# Nanobody variants against a MarR family regulator

The target was a DNA-binding MarR family transcriptional regulator from Actinomycetes.

Target sequence: MRWFDARERAAWEGFLTVSAKLNRRIEQQLKADAGLSHQQYEVLARLSGAPDGQLRMTDLADAALTSKSGLTYQVAQLEKAGYVTRKSCPSDDRGVVATLTPAGWAKVKATAPGHVRLVRDLFRDGLTEEQFHGLAEGIAALLARLSTE

Starting nanobody, numbered sequentially along the chain: DVQLVESGGGLVQPGGSLRLSCAASGFTDDVWAYGWFRQAPGKEREFIGAINMQFGDIYYAVSEKGRFTISRDNSKNTLYLQMNSLRPEDTAVYYCAALSEFGSMSDPENFDYWGQGTLVTVSS

Predicted starting complex, target first:
């Protein structure tokens, strides 16, 4: 079994490098503009996209593609900052529910436009339509393969 | 501006099914969520469910879980509401709505754009 040829290696190494560089730029922007890590912003954004700004911690972990323990740490930081609250329902089996506070709603509304512009600038705007189409099709194929059980 | 047009309403017997459509046009790239609401005579508009356009997640009101399904055809910019096991209590005008800013998707006051509605009557 052979490893990649030169073209395949360039694509693989490039994918890893682009991913790392994008994440670094996003972390820098979110920290500078909002005092948030990328994961913290993702939590706030996911909650803002749910009815009433709330999700069960297990559903939030699934949506954010992270472990429950990793999520718990991030939510604790956001709660300390006043953006999220948590409630447990002992009389009912729903577990712990995370809810966006009014400050959390305001934070997402203030942060999202700059974040979206950065992501578009770095990920979309430098590609031709044909290049983006090829990338999108490749990503969809990989996601389909990785999502089959 | 976003324009929304519902269709597919009508008379159906209890236990039956209907599929509602909502065609969206205009500046739809700025829509953060599409929602389905309904309003029975003498009642406030009631949240049925919504799709978050940022992440593609679909949420339903707890009371409607299991009977109603939301889906979307991106190529036609059309939102659907499949309603099964219909009851007389489901008789209402059904609205499609669009949310252009962050806000709770279950609160009709946060939605900026509304269709004219389509009547669903469930009667024997």
């Amino acid at each position: 079994m052979r490893w990649f040829d030169a073209r395949e290696r360039a694509a693989w190494e490039g994918f890893l490098t682009v991913s790392a560089k994008l994440n670094r730029r996003i972390e820098q922007q979110l920290k500078a503009d909002a005092g948030l890590s990328h994961q913290q912003y993702e939590v706030l954004a996911r909650l803002s996209g749910a009815p009433d700004g709330q999700l069960r911690m297990t559903d939030l972990a699934d949506a954010a593609l992270t472990s429950k323990s990793g999520l718990t740490y991030q939510v604790a930081q956001l709660e300390k900052a006043g953006y999220v609250t948590r409630k447990s329902c002992p009389s009912d089996d729903r577990g712990v529910v995370a809810t966006l506070t009014p400050a959390g709603w305001a934070k997402v509304k203030a942060t999202a436009p700059g974040h979206v512009r950065l992501v578009r600038d770095l990920f979309r705007d430098g590609l031709t339509e044909e290049q983006f189409h090829g990338l999108a099709e490749g990503i969809a194929a990989l996601l389909a393969r990785l999502s089959t059980e | 501006d976003v324009q929304l047009v519902e269709s597919g309403g009508g008379l159906v017997q209890p236990g039956g099914s209907l599929r509602l459509s909502c065609a969206a046009s205009g500046f739809t790239d700025d829509v953060w969520a599409y929602g389905w609401f309904r309003q029975a005579p003498g009642k406030e508009r009631e949240f049925i469910g919504a799709i978050n356009m940022q992440f593609g997640d679909i949420y339903y009101a707890v009371s409607e879980k299991g009977r109603f399904t939301i889906s979307r055809d991106n190529s036609k910019n059309t939102l659907y509401l499949q309603m099964n096991s219909l009851r007389p209590e489901d008789t209402a005008v059904y609205y499609c709505a669009a949310l252009s800013e962050f806000g709770s998707m279950s609160d009709p006051e946060n939605f900026d754009y509304w269709g004219q509605g389509t009547l669903v009557t469930v009667s024997s």

All structures were computed, and every statement about binding is a prediction from a modelled interface rather than a measurement.

## CDR2 and the accompanying CDR3 positions

In the first trial, F55V gave far lower predicted affinity than the starting design, which served as the baseline. In CDR2, F55 had rested against helical target residues A45 and R46. The variant could not be placed reliably, but valine was plausibly too short to cover that surface.

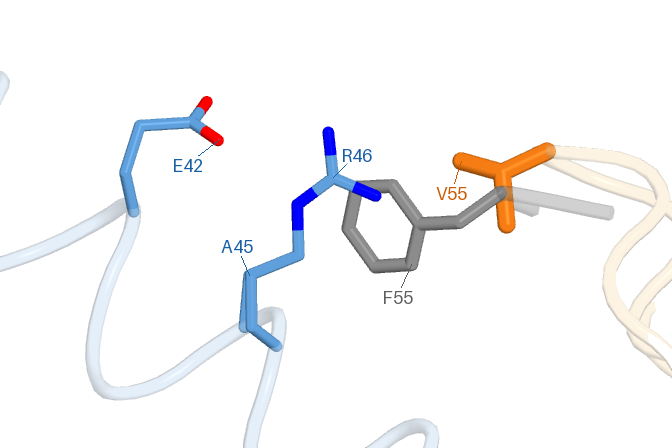
F55V beside target E42, A45 and R46, with the old side chain gray, the new one orange and the target blue. The close-ups each come from a single predicted structure, whose polar contacts are dashed; the description keeps to bonds found in a majority of the models.

When it came to N52Y, G103I and S104D together, predicted binding got worse. In CDR2, N52 had lain against target G49, while G103 and S104 in CDR3 had only grazed the surface around target W105. Without a dependable model, the loss could not be assigned to any one mutation.

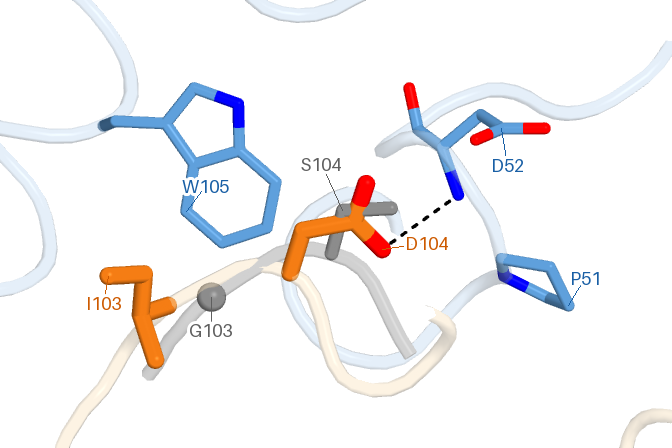
S104D and G103I beside target P51, D52 and W105.

Next to the baseline, the F55Q variant was predicted to bind far worse. Its placement was uncertain, but glutamine is longer than valine and also fell short, suggesting that target A45 and the aliphatic stem of R46 favored a broad, nonpolar ring.

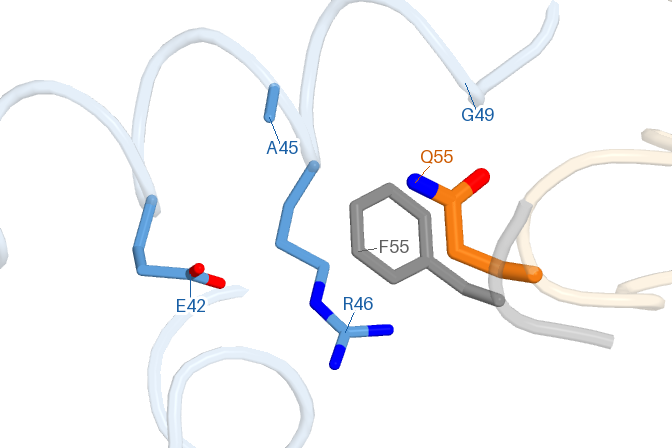
F55Q near target E42, A45, R46 and G49.

The variant combining F55A, D57Q and S104Y was computed to be strongly affinity-lowering. It removed both the F55 ring and the charge with which binder D57 had formed a salt bridge to target R46, while enlarging a peripheral CDR3 residue. No reliable complex emerged, and the missing ring alone might have sufficed.

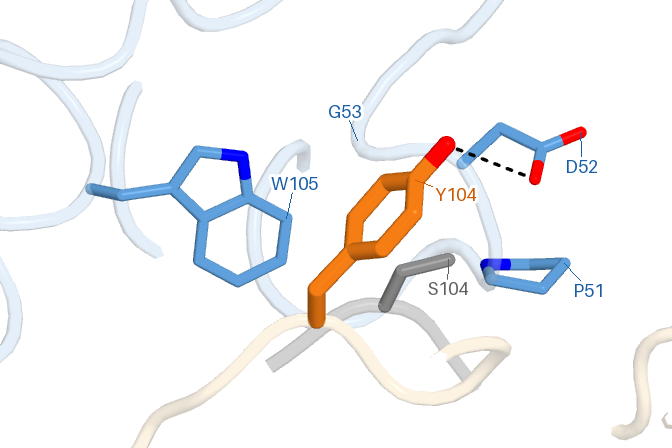
S104Y beside target P51, D52, G53 and W105.

## CDR3 between the target's helices and loop

Relative to the baseline, N52R with F102Y and G103Y was expected to bind far worse. In CDR3, F102 had nestled among target S48, V108, K109 and A112. A hydroxyl on this partly nonpolar patch, or added bulk at binder positions 52 and 103, may have interfered, although no trustworthy structure distinguished these possibilities.

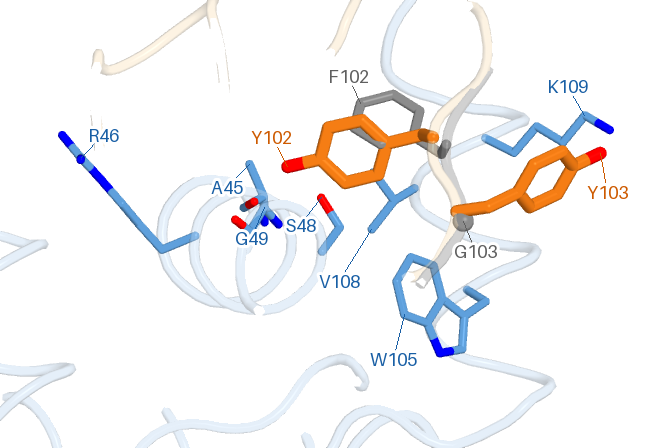
F102Y and G103Y laid onto the earlier design's pose, near target S48, W105, V108 and K109.

For F102M, predicted affinity was higher than the baseline's. Methionine kept the contacts with target S48, V108 and K109, exchanged A112 for W105, and formed a hydrogen bond from its backbone to K109. Elsewhere, binder W32 reached target S48 and binder F55 reached G49, while binder E101 lost its salt bridge to K109 and M105 left G49. A flexible hydrophobic chain may have fitted more easily than the ring. F102M was carried forward.

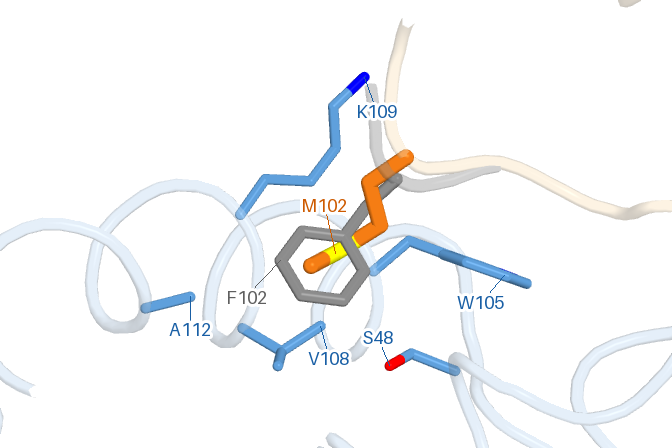
F102M among target S48, W105, V108, K109 and A112.

With S104D, modelled binding got better. In the new baseline, S104 had hydrogen-bonded to target D52 and the backbone of P51. Aspartate instead bonded to the backbone of target D52 and lay against D52 and W105. This fit apparently outweighed the nearby negative charge of D52, the loss of binder M102's W105 contact and K109 hydrogen bond, and the separation of binder Y59 from target G49. S104D joined the baseline, suggesting that its companions, or the F102 background, had caused the setback in the second trial.

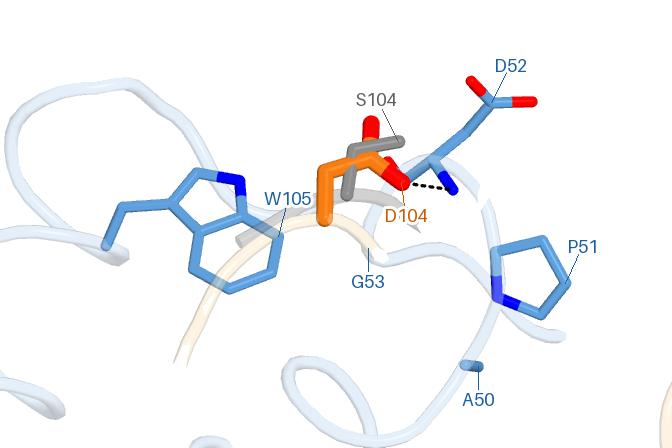
S104D beside the target's A50–G53 loop and W105.

Compared with this baseline, the M102I variant was predicted to bind about equally well. Isoleucine retained target V108 and K109 and traded S48 for W105, consistent with tolerance for aliphatic chains of similar size. Methionine was kept.

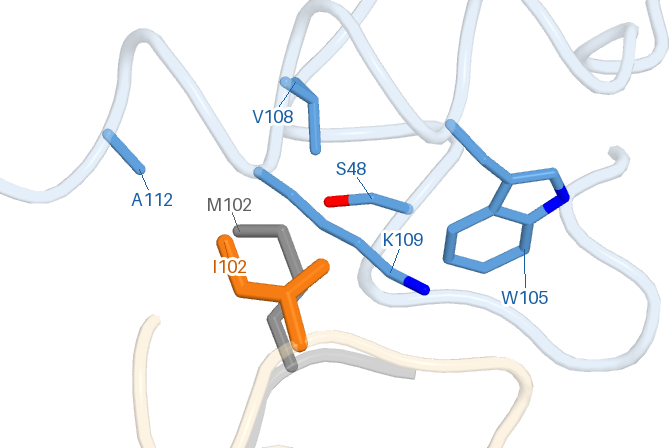
M102I among target S48, W105, V108, K109 and A112.

## Contacts around target residues S48 to D52

The combination of W32R, N52L and M102L was predicted to lower affinity sharply. In CDR1, W32 had met target S48, as had binder M102, while binder N52 had adjoined target G49. The variant found no convincing placement. Leucine at position 102 seemed the mildest change, but none of the mutations was tested alone.

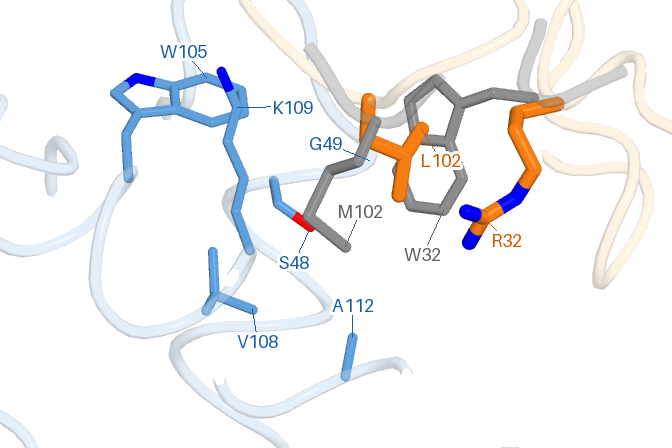
M102L and W32R laid onto the earlier design's pose, near target S48, G49, V108 and K109.

Relative to the baseline, N52R with D57L and D104E was expected to bind much more weakly. Leucine could not preserve the salt bridge to target R46, arginine added bulk beside target G49, and glutamate lengthened the acid beside target D52. Any of these could have mattered, and the bound arrangement remained unresolved.

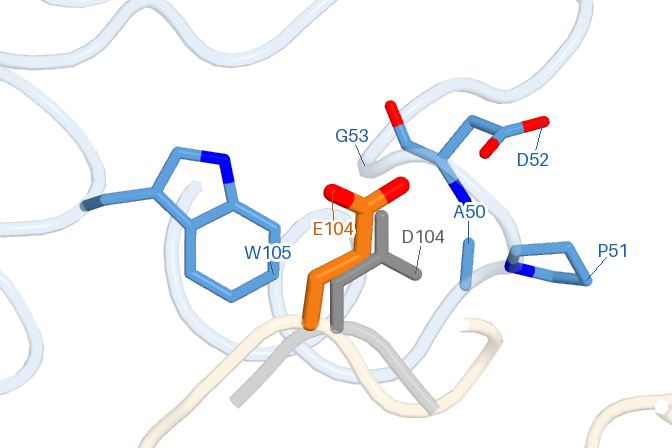
D104E near target P51, D52, G53 and W105.

For M105W, computed affinity was far lower than the baseline's. The binder's new tryptophan preserved methionine's contacts with target G49, A50 and P51 and added hydrogen bonds to the S48 and A50 backbone, while binder E101 regained its salt bridge. However, framework residue F47 lost target P51, and Y59 in CDR2 lost target A50 and L55. The bulky indole may have pushed these aromatic residues off the target, at a cost the new bonds could not repay.

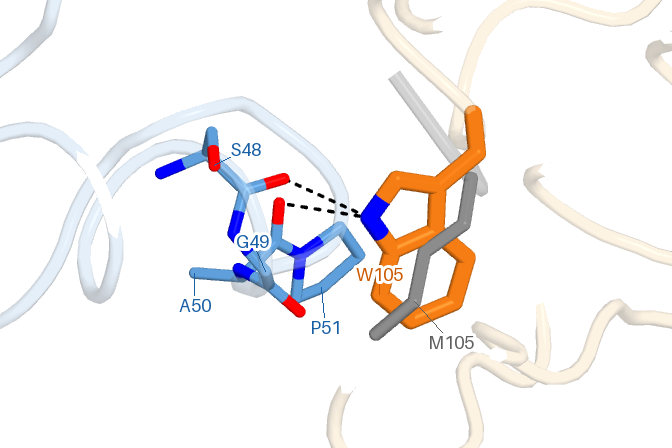
M105W against target S48, G49, A50 and P51.

When it came to D104T, predicted binding got far worse. Threonine only skimmed target P51, D52 and W105, giving up aspartate's close contacts and its hydrogen bond to the D52 backbone. Binder M102 also left target S48. Neither relief of the like-charge pairing nor new backbone bonds between binder M105 and S106 and target P51 compensated, which suggested that aspartate's geometry mattered more.

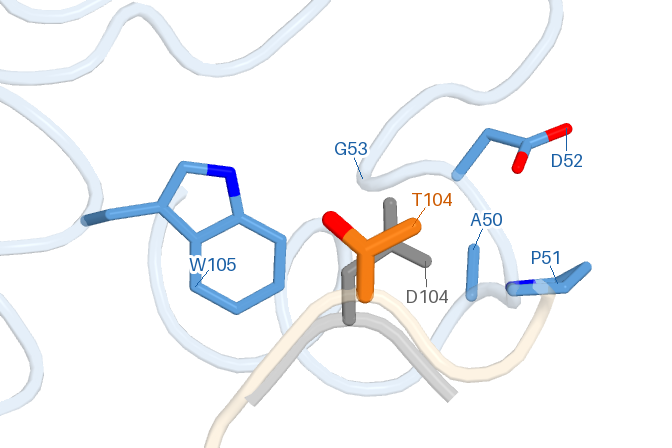
D104T beside target P51, D52, G53 and W105.

## CDR3 and CDR1 facing the target's helices and loop

Next to the baseline, the M102D variant was predicted to bind far worse. No dependable structure was obtained, but a short, charged side chain was presumably costly to bury where methionine had covered target V108 and the stem of K109, despite that lysine's positive charge.

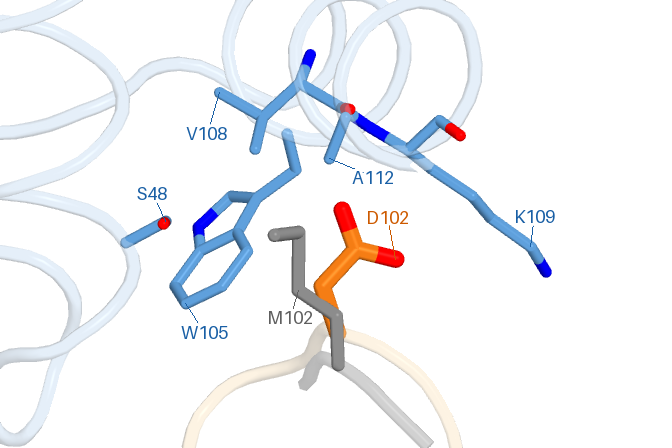
M102D among target S48, W105, V108, K109 and A112.

The variant carrying W32F, G103R and M105I was computed to be affinity-enhancing. F32 merely brushed target S48 and G49, R103 remained as peripheral as the glycine had been, and I105 kept target A50 and P51 but left G49. Meanwhile, binder M102 exchanged target S48 for A112 and recovered its backbone hydrogen bond to K109. A better-seated CDR3 was a possible explanation, though no single mutation could be credited. All three entered the baseline.

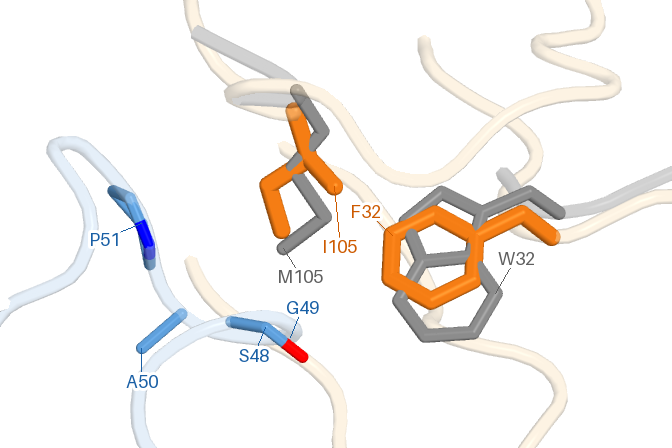
M105I and W32F near target S48, G49, A50 and P51.

Relative to that baseline, M102W was expected to bind worse. Tryptophan touched target S48, V108 and A112 but lost both packing and hydrogen bonding with K109. Although binder E101 formed a salt bridge to that lysine and binder D104 reached target W105, the large ring appeared to suit the site less well.

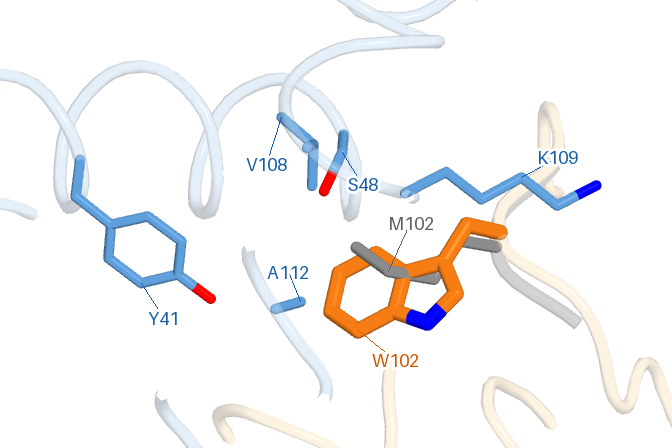
M102W among target Y41, S48, V108, K109 and A112.

For M102I in this background, predicted affinity was similar to the baseline's. Isoleucine touched target W105 in place of V108, K109 and A112 and lost the backbone hydrogen bond, while binder D104 also gained contact with W105. These contacts did not explain the unchanged outcome. Methionine was retained.

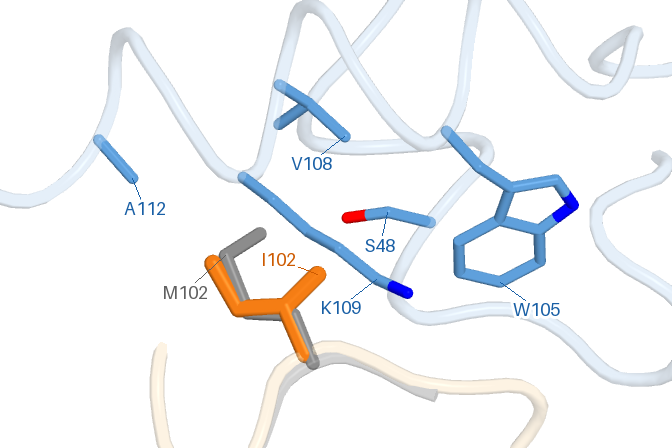
M102I beside target S48, W105, V108, K109 and A112.

## The interface as a whole

The best design carried W32F, F102M, G103R, S104D and M105I. Its interface was modelled with confidence, and it was predicted to bind far better than the start.

Final sequence: DVQLVESGGGLVQPGGSLRLSCAASGFTDDVFAYGWFRQAPGKEREFIGAINMQFGDIYYAVSEKGRFTISRDNSKNTLYLQMNSLRPEDTAVYYCAALSEMRDISDPENFDYWGQGTLVTVSS

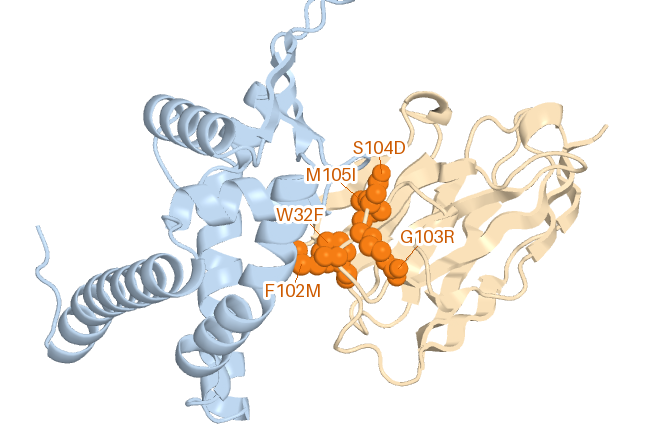
The final complex, with the target pale blue, the binder pale orange and side chains differing from the start as orange spheres.

The predictions favored a binder that enclosed the target's A50–D52 loop while holding the neighboring helices. In CDR2, this meant phenylalanine at position 55 against target A45 and R46. Binder D57 paired with R46 and binder N52 adjoined G49, although these positions were changed only in combinations. Binder F47, Y59 and S106, never varied, surrounded target P51.

In CDR3, the predictions favored a medium-sized hydrophobic residue, methionine or isoleucine, at position 102 against the target helix bearing V108 and K109. They also favored aspartate at 104 to reach the backbone of target D52, and a moderate aliphatic chain at 105 against target A50 and P51. They argued against small or polar replacements at binder position 55, aromatic rings or aspartate at 102, threonine at 104 and tryptophan at 105, even where such changes brought new hydrogen bonds.